Q: An arginine on one of the target's loops meets both ends of the binder. The target is a bacterial nucleotidyl transferase of the AbiEii/AbiGii toxin family, and the binder is a helical minibinder of 63 residues.

Target: MQILTKLQEEMLKIFGSTQESNLFHLTGGTALAAFYLRHRLSKDLDFFTGEEEIIGYFGERLKGNLEAIGIKTQTIRKFKSFFEILASKEEMNVPIHIALDSPFRFEEPQETSFGVRVDSLMDIATNKLLTVFGRFEPRDFVDVFFLIKEKFSMEQLIEKSKLKDPGLDEYYLAIAFHRAKELPDDISKFPVTMVKPFDIKEMKDYFVSQALSILDKAKEKGK

Starting binder: MLDKVVKKYKEIVEKNKGKDEDEILEPIIKTPEFSEYQKFYEKKKGEINKGFIKRFLARLMFF

Predicted complex (target, then binder):
């Protein structure tokens, strides 16, 4: 099953051909789904960079290049550290986010045939764990669940994530994992379009058990 | 806890297009939820700075 739409592929090629695109990398849910897990559909194109000063300039150039090939663009929000663009063609909309990246990296981004660089699996995986810690989005639970099923142990992922974000606290992580109970039980109401087999109850039970495991380990260490 | 910070930041960002980014960070920094996170960070790493805060929020907004 192909994850990227034709429009997304076209946009990746335009991004990759835009001057200074090598200072950015594709990341987030679409990078994870398209290049690593192939487990769900993903719409947004998320590009991160360590160079805050070029975000505005690059984003405007990207808009011009997209417009030149018939893709309409609208600036949604523009700040120094992030630039949100909505790209549209026919009835399809693709949000583009250009944002300032975390200073810590495990691996350099990898080249792709589109001309964009893609974030490393470990860097995407740790960032996804950190989104479960810091927000509440059903897709993040799905992404972490498939990451631990196919790529990493939860222990490994937590350990690596602490290196990236020193504010990651195990007690609050356990609370975040336990919120998996709040996710929909019915696949028809689940706001993620799956491409692979997916058992919602299995995932929810897994996160609850991990919350308990984390609390048990924290109690031992906290004396 | 931090999901409240992210929700508040999304609202501030939406209402303050074109404003100085430093100004829209101040209400976030003052929340109890962010202060709790800040304590954990600073215990391990030392003083948190605005550069880290911007990257932290970008991850939670867009990733």
């Amino acid at each position: 099953m192909q994850i990227l739409t034709k429009l997304q592929e076209e946009m990746l090629k335009i991004f990759g051909s835009t001057q200074e695109s090598n200072l950015f990398h594709l990341t987030g849910g679409t990078a994870l789904a398209a290049f690593y897990l192939r487990h769900r559909l993903s719409k947004d194109l998320d590009f991160f960079t360590g160079e805050e000063e070029i975000i505005g300039y690059f984003g405007e150039r990207l808009k011009g290049n997209l417009e030149a090939i018939g893709i309409k663009t609208q600036t949604i929000r523009k700040f120094k550290s992030f630039f949100e663009i909505l790209a549209s063609k026919e009835e399809m909309n693709v949000p583009i986010h250009i944002a300032l990246d975390s200073p810590f990296r495990f691996e350099e981004p990898q080249e792709t045939s589109f001309g964009v660089r893609v974030d490393s699996l470990m860097d995407i995986a740790t960032n996804k764990l950190l989104t479960v810690f810091g927000r509440f989005e059903p897709r993040d639970f799905v992404d972490v669940f498939f990451l631990i099923k196919e790529k990493f142990s939860m222990e490994q992922l937590i350990e690596k994530s602490k290196l990236k974000d020193p504010g990651l606290d195990e007690y609050y992580l356990a609370i975040a994992f336990h919120r998996a109970k709040e996710l929909p039980d019915d696949i028809s109401k689940f706001p993620v379009t799956m491409v692979k087999p997916f058992d919602i109850k299995e995932m929810k039970d897994y996160f609850v058990s991990q919350a308990l495991s984390i609390l048990d380990k924290a109690k031992e260490k906290g004396k | 806890m931090l999901d409240k910070v992210v929700k508040k930041y999304k609202e501030i960002v939406e209402k303050n297009k074109g404003k100085d980014e430093d100004e829209i960070l101040e209400p976030i920094i003052k929340t109890p939820e962010f202060s709790e996170y800040q304590k954990f960070y600073e215990k391990k790493k030392g003083e948190i700075n605005k550069g880290f805060i911007k990257r932290f929020l970008a991850r939670l907004m867009f990733f």

How does the binder sit?

A: Its first and fourth helices converge on that arginine, Arg135. Its third helix follows the target loop from Asp165 to Asp169, and its second lies by the target's Phe79 and Ser81. Every structure and outcome here is computed by a model, with no binding measured. Each mutant is compared with the reference, the best design so far.

Q: Would ordering M61L give me a better binder than the starting one?

A: No, it is predicted to be worse. Met61, on the fourth helix, only grazes the target's Glu84 and Arg135, while leucine settles against Phe82. Its branched side chain may fit less easily than flexible methionine, but the contacts don't explain the loss.

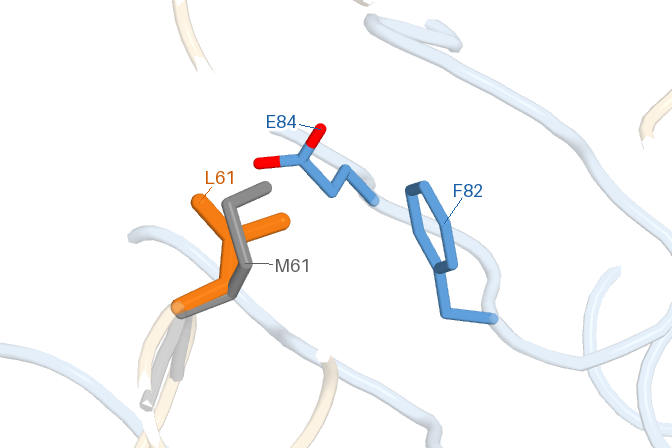
M61L near the target's Phe82 and Glu84, with the old side chain gray, the new one orange and target residues blue. Here and below, any dashes link polar atoms that lie close in one sampled model; only those that persist from model to model count as bonds in the text.

Q: Is predicted binding lower or higher after L2V?

A: Much lower. Either side chain, at the start of the first helix, rests on the target's Phe133 and Gly134. With valine, though, the binder's Val13, Glu36 and Tyr37 lose their packing against the target's Phe82, Tyr172 and Phe133, respectively. The shorter side chain may change how the helices sit.

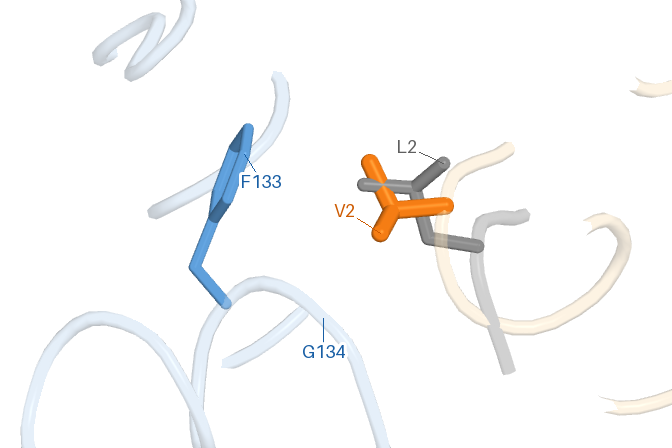
L2V beside the target's Phe133 and Gly134.

Q: If I introduce R59K, does binding go down?

A: Yes, it drops in the prediction. Arg59, on the fourth helix, lies against the target's Asn127 and Leu130 and forms a salt bridge with Asp165. Lysine hydrogen-bonds to Asn127 but loses the other two partners. Positive charge alone seems insufficient without arginine's reach and broad guanidinium group.

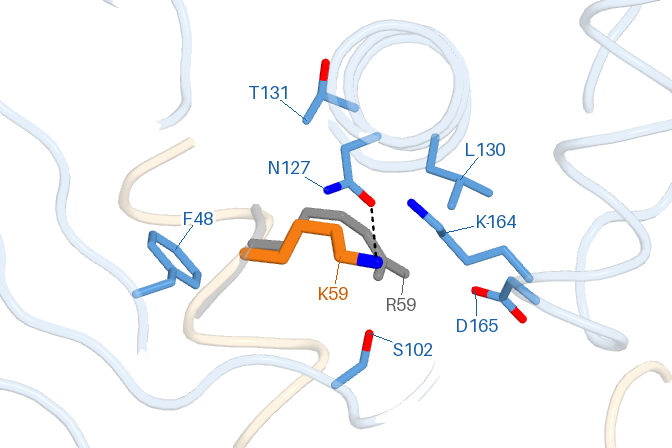
R59K among the target's Asn127, Leu130 and Asp165.

Q: Is the predicted effect of F63L on affinity positive, negative or null?

A: Positive, and this mutant becomes the reference. Phe63, the binder's final residue, touches the target's Thr27, Gly28, Ile124, Asn127, Lys128 and Thr131. Leucine keeps Thr27 and Asn127 and shifts toward Asp46 and Phe48. Its backbone still hydrogen-bonds to Arg135 and now also to Lys128. The binder's Ala58 and Phe62 newly meet the target's Phe48 and Ala99, so the smaller side chain probably lets this end settle closer.

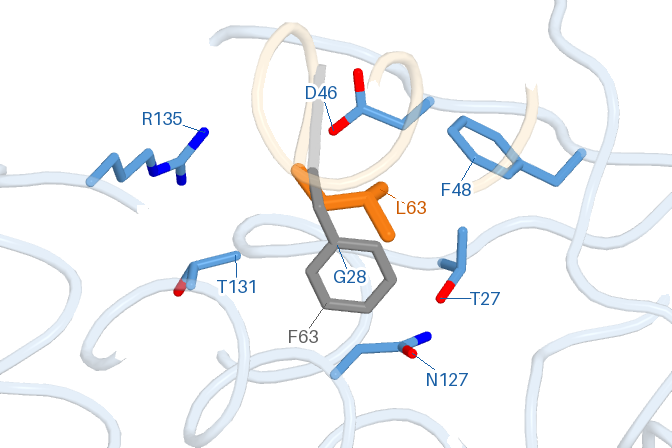
F63L among the target's Thr27, Asp46, Phe48, Asn127 and Arg135.

Q: With Leu63 in place, does the L2V mutant bind better or worse than the reference?

A: Far worse, the model says. Valine again keeps the target's Phe133 and Gly134, while the binder's Glu36 and Tyr37 lose packing contacts. Seeing this in both backgrounds suggests that Leu2 helps position the third helix.

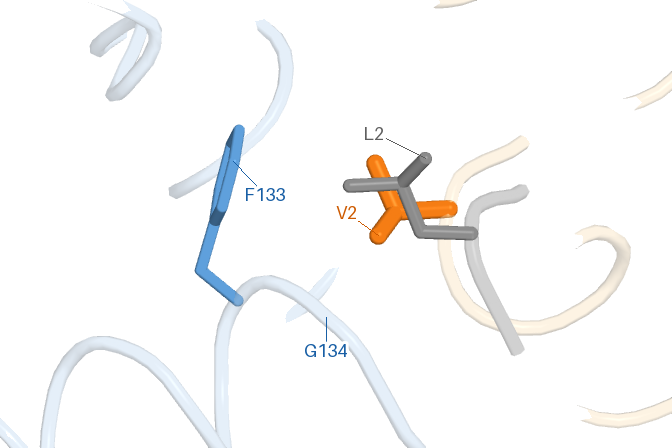
L2V against the target's Phe133 and Gly134.

Q: Can D3Q be regarded as beneficial for engaging the target?

A: No, it is predicted to be strongly detrimental. Asp3, on the first helix, forms a salt bridge with the target's Arg179. Glutamine turns that into a neutral hydrogen bond and adds bonds to the backbone of Val132 and Arg135, while the binder's Lys44 loses its bond to the target's Pro166. In this background, the new bonds apparently don't repay the lost charge pairing.

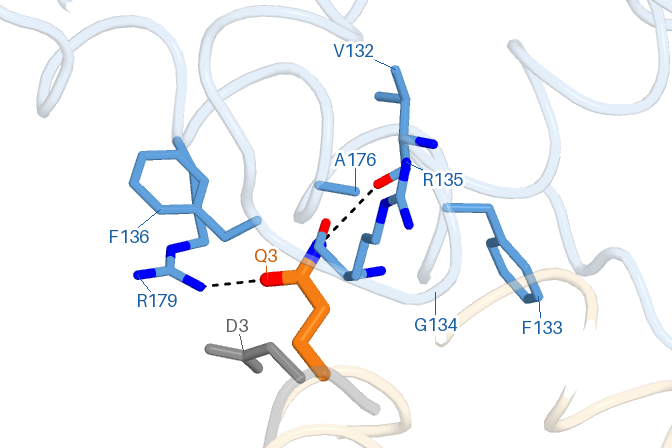
D3Q near the target's Val132, Gly134, Arg135 and Arg179.

Q: Would Y37F/F40Y/Y41M give me a better binder?

A: No, a far worse one in the prediction, which cannot place it reliably. In the reference, these third-helix rings cover the target's Gly167 and its neighbors, and Tyr37 hydrogen-bonds to Asp165. The replacements remove that hydroxyl, add one at 40 and take away the ring at 41. No one of them can be singled out.

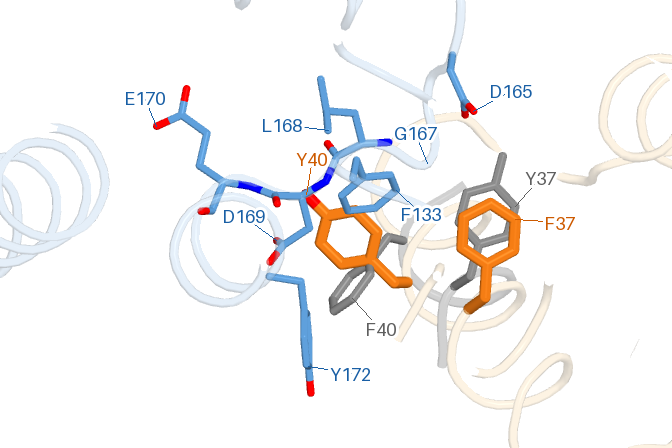
Y37F and F40Y, laid onto the reference pose, near the target's Asp165, Gly167, Asp169 and Tyr172.

Q: Is binding expected to be lower or higher after E14S/E21S/F62L?

A: Much lower, with no dependable docking position. In the reference, Glu14 pairs with the target's Arg77, Glu21 hydrogen-bonds to Lys80 and Ser81, and Phe62 lies against Phe48, Phe82 and His97. All three replacements shrink the side chain, and any could be responsible.

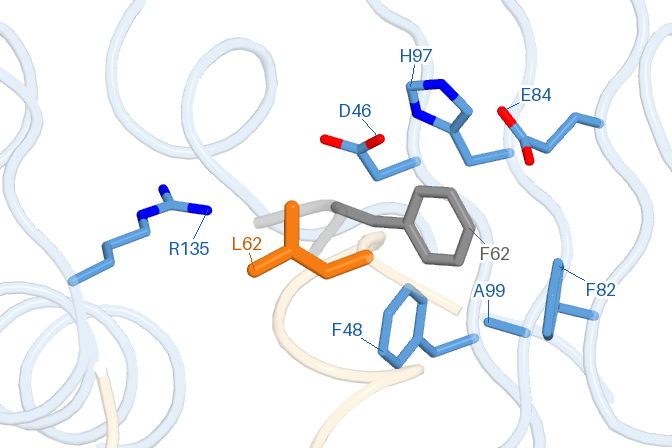
F62L, laid onto the reference pose, among the target's Phe48, Phe82, Glu84 and His97.

Q: If I make I24V, does predicted binding go down?

A: Yes, sharply. Ile24, on the second helix, leans on the target's Phe79, and so does valine. The losses are elsewhere, at the target's Phe82, Tyr172 and Pro166. One missing carbon may loosen the binder's seating, though the local contact shows no reason for so large a drop.

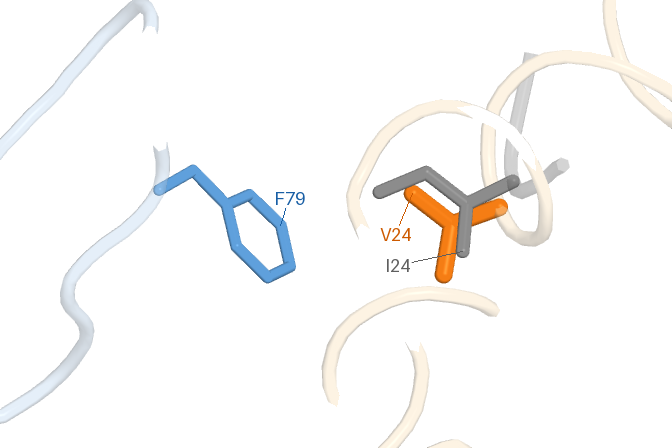
I24V beside the target's Phe79.

Q: What effect does E21D/K45R/L60F have on affinity?

A: A strongly negative one is predicted, and the binder's placement becomes uncertain. Aspartate shortens the reach from position 21 to the target's Ser81. Arginine replaces a lysine that touches Pro166, and phenylalanine adds bulk where Leu60 meets Thr131 and Gly134. Their separate effects are unknown.

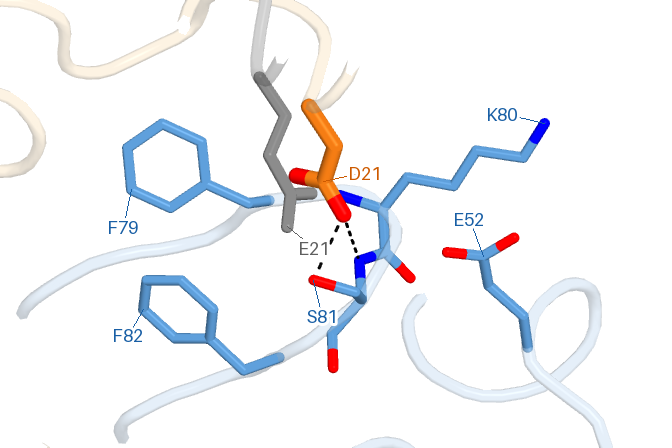
E21D near the target's Glu52, Phe79, Lys80 and Ser81.

Q: I'm considering E21Q. Does it bind better or worse than the reference?

A: It is modelled as far worse, again without a trustworthy pose. Glu21, on the second helix, sits near the target's Glu52, so removing its charge might seem helpful. But it also hydrogen-bonds to the backbone of Lys80 and Ser81 and to the serine side chain. Glutamine has the same length, which suggests that this loop needs the carboxylate, a stronger hydrogen-bond acceptor than an amide.

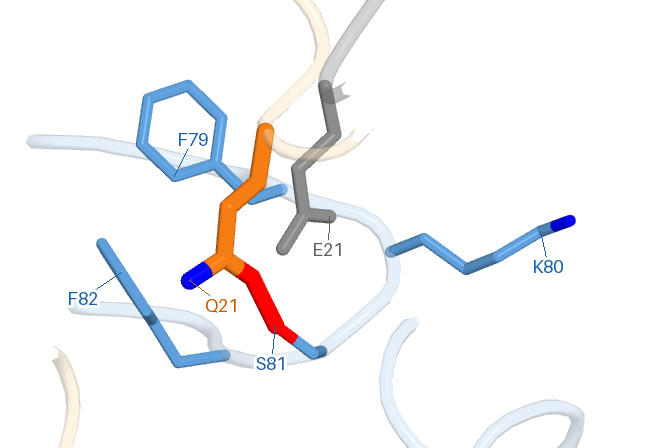
E21Q beside the target's Phe79, Lys80 and Ser81.

Q: Is D3Q/F40Y/R55Y beneficial?

A: Yes, it is predicted to be highly beneficial, and all three replacements join Leu63 in the reference. Arg55, on the fourth helix, runs along the target's Leu100 to Pro103 and bonds to the backbone of Asp101. Tyrosine keeps Asp101 and Ser102, reaches Lys164 and hydrogen-bonds to Asn127. Tyr40 trades the target's Tyr172 for Leu168, and Gln3 touches Phe136 and hydrogen-bonds to Arg179. The binder's Phe52 and Lys54 gain contacts, while Lys44 largely lets go.

Tyr55 is a tempting explanation, since D3Q fares badly alone and F40Y appears in a losing mutant. But nothing isolates it, so the gain belongs to the combination.

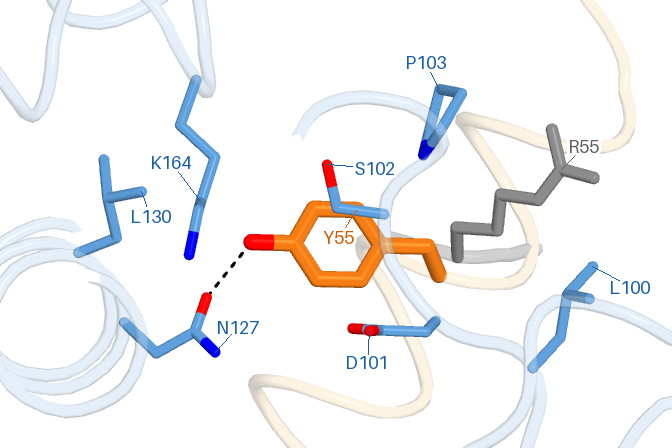
R55Y among the target's Asp101, Ser102, Asn127 and Lys164.

Q: Would ordering M1P/I24V/K44H improve on that?

A: No, a far worse binder is expected. Proline meets the target's Tyr172, where Met1 now has no stable contact, and histidine, like Lys44, only brushes the Pro166 loop. Val24 keeps Phe79, but the binder's Val13 loses the target's Phe82, as with I24V alone. That makes I24V a plausible contributor.

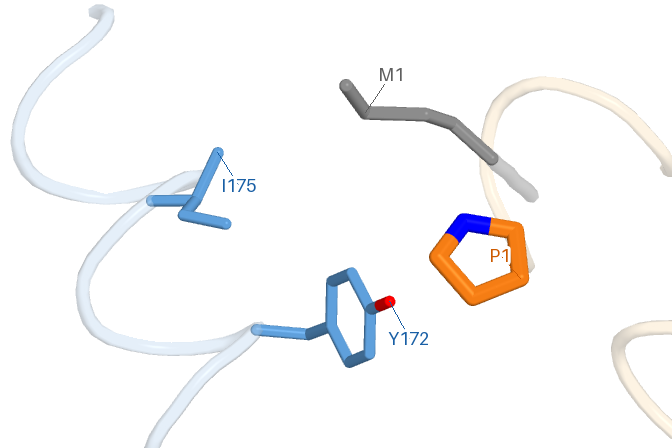
M1P near the target's Tyr172 and Ile175.

Q: Is computed binding lower or higher after V13L?

A: Essentially the same, so Val13 stays. From the first helix it touches the target's Arg77 and Phe82. Leucine adds Phe79, while the binder's Lys17 moves away from Arg77. There seems to be room for a larger hydrophobic side chain, but no reward for it.

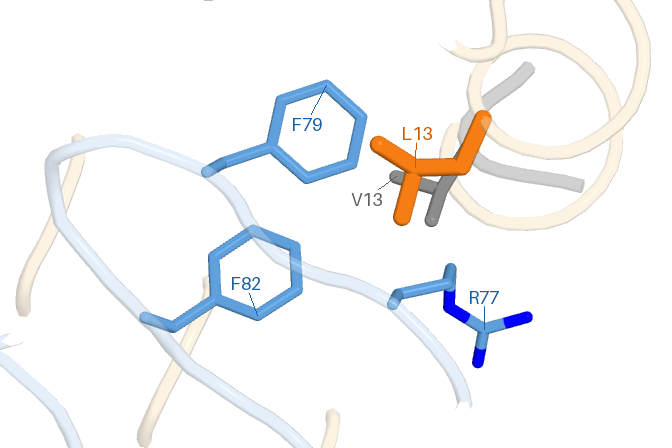
V13L against the target's Arg77, Phe79 and Phe82.

Q: If I introduce V13L/I29M/L60M, does binding go down?

A: Yes, steeply in the prediction. Leu13 now reaches the target's Phe79 but loses Phe82, and Met60 adds Thr131. Position 29, on the second helix, has no lasting target contact with either residue. The binder's Glu14 loses its salt bridge to the target's Arg77, which may outweigh a new one between the binder's Lys44 and the target's Asp169.

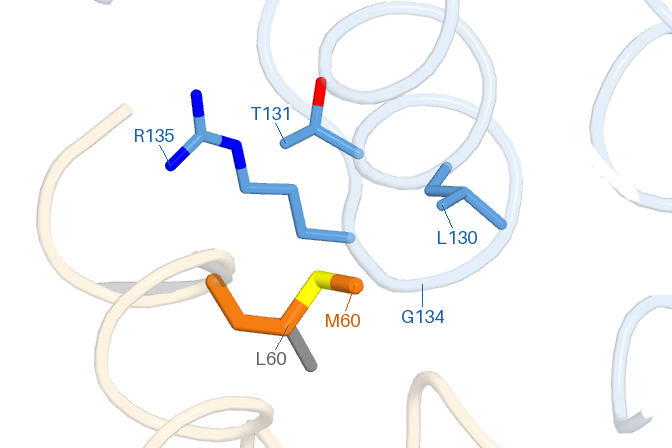
L60M, from the triple mutant, near the target's Thr131, Gly134 and Arg135.

Q: And is the predicted effect of L60M alone positive, negative or null?

A: Null, so Leu60 stays. Both residues rest on the target's Gly134 and bond to Arg135 through their backbone. With V13L also neutral alone, the triple mutant's drop points to I29M, perhaps acting through the binder's own packing, or to the replacements interfering with one another.

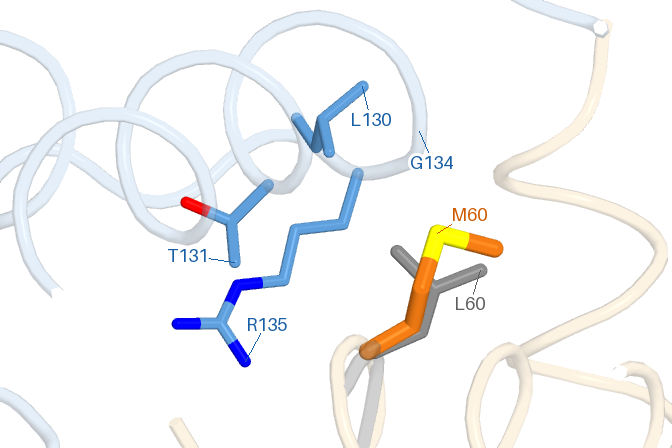
L60M beside the target's Leu130, Thr131, Gly134 and Arg135.

Q: Does the E21W mutant bind better or worse than the reference?

A: Far worse, by the prediction. Tryptophan still touches the target's Phe79 but loses the hydrogen bonds to Lys80 and Ser81, and new packing by the binder's Lys44 and Tyr55 does not rescue it. Serine, aspartate, glutamine and tryptophan all appear here only in losing mutants, consistent with a need for both glutamate's charge and its length.

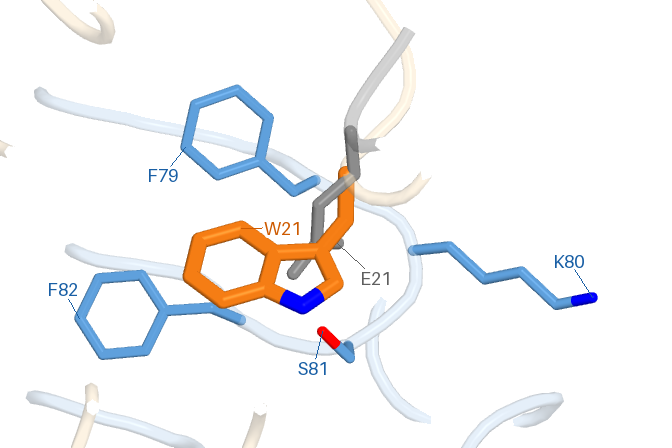
E21W near the target's Phe79, Lys80, Ser81 and Phe82.

Q: Which design comes out best?

A: The one carrying D3Q/F40Y/R55Y/F63L. It is predicted to bind far better than the start, with a confidently modelled interface.

Final binder: MLQKVVKKYKEIVEKNKGKDEDEILEPIIKTPEFSEYQKYYEKKKGEINKGFIKYFLARLMFL

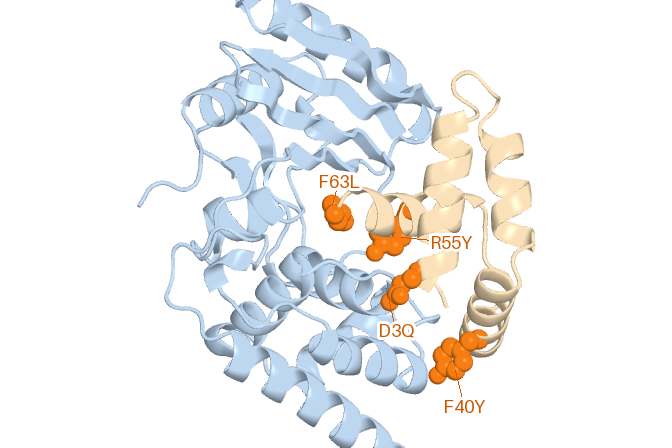
The final complex, with the target pale blue, the binder pale orange and the side chains that differ from the start as orange spheres.

Q: What does this target want from a binder?

A: The predictions favor glutamate at binder position 21 for the target's Lys80 and Ser81, and arginine at 59 to reach Asp165. They favor leucine at 2 against Phe133, isoleucine at 24 against Phe79, methionine at 61, and leucine over phenylalanine at 63. Gln3, Tyr40 and Tyr55 are favored as a set.

The best model also keeps Tyr37 and Tyr41 over the target's Gly167, Phe62 against Phe82, and Glu14 paired with Arg77, though none is changed in isolation. Position 13 tolerates leucine and position 60 methionine, each on its own.

The predictions argue against trimming 2 or 24 to valine, replacing Glu21, putting lysine at 59, or using D3Q alone. They also suggest caution with similar-looking replacements, which can keep their local contacts while the interface loosens elsewhere.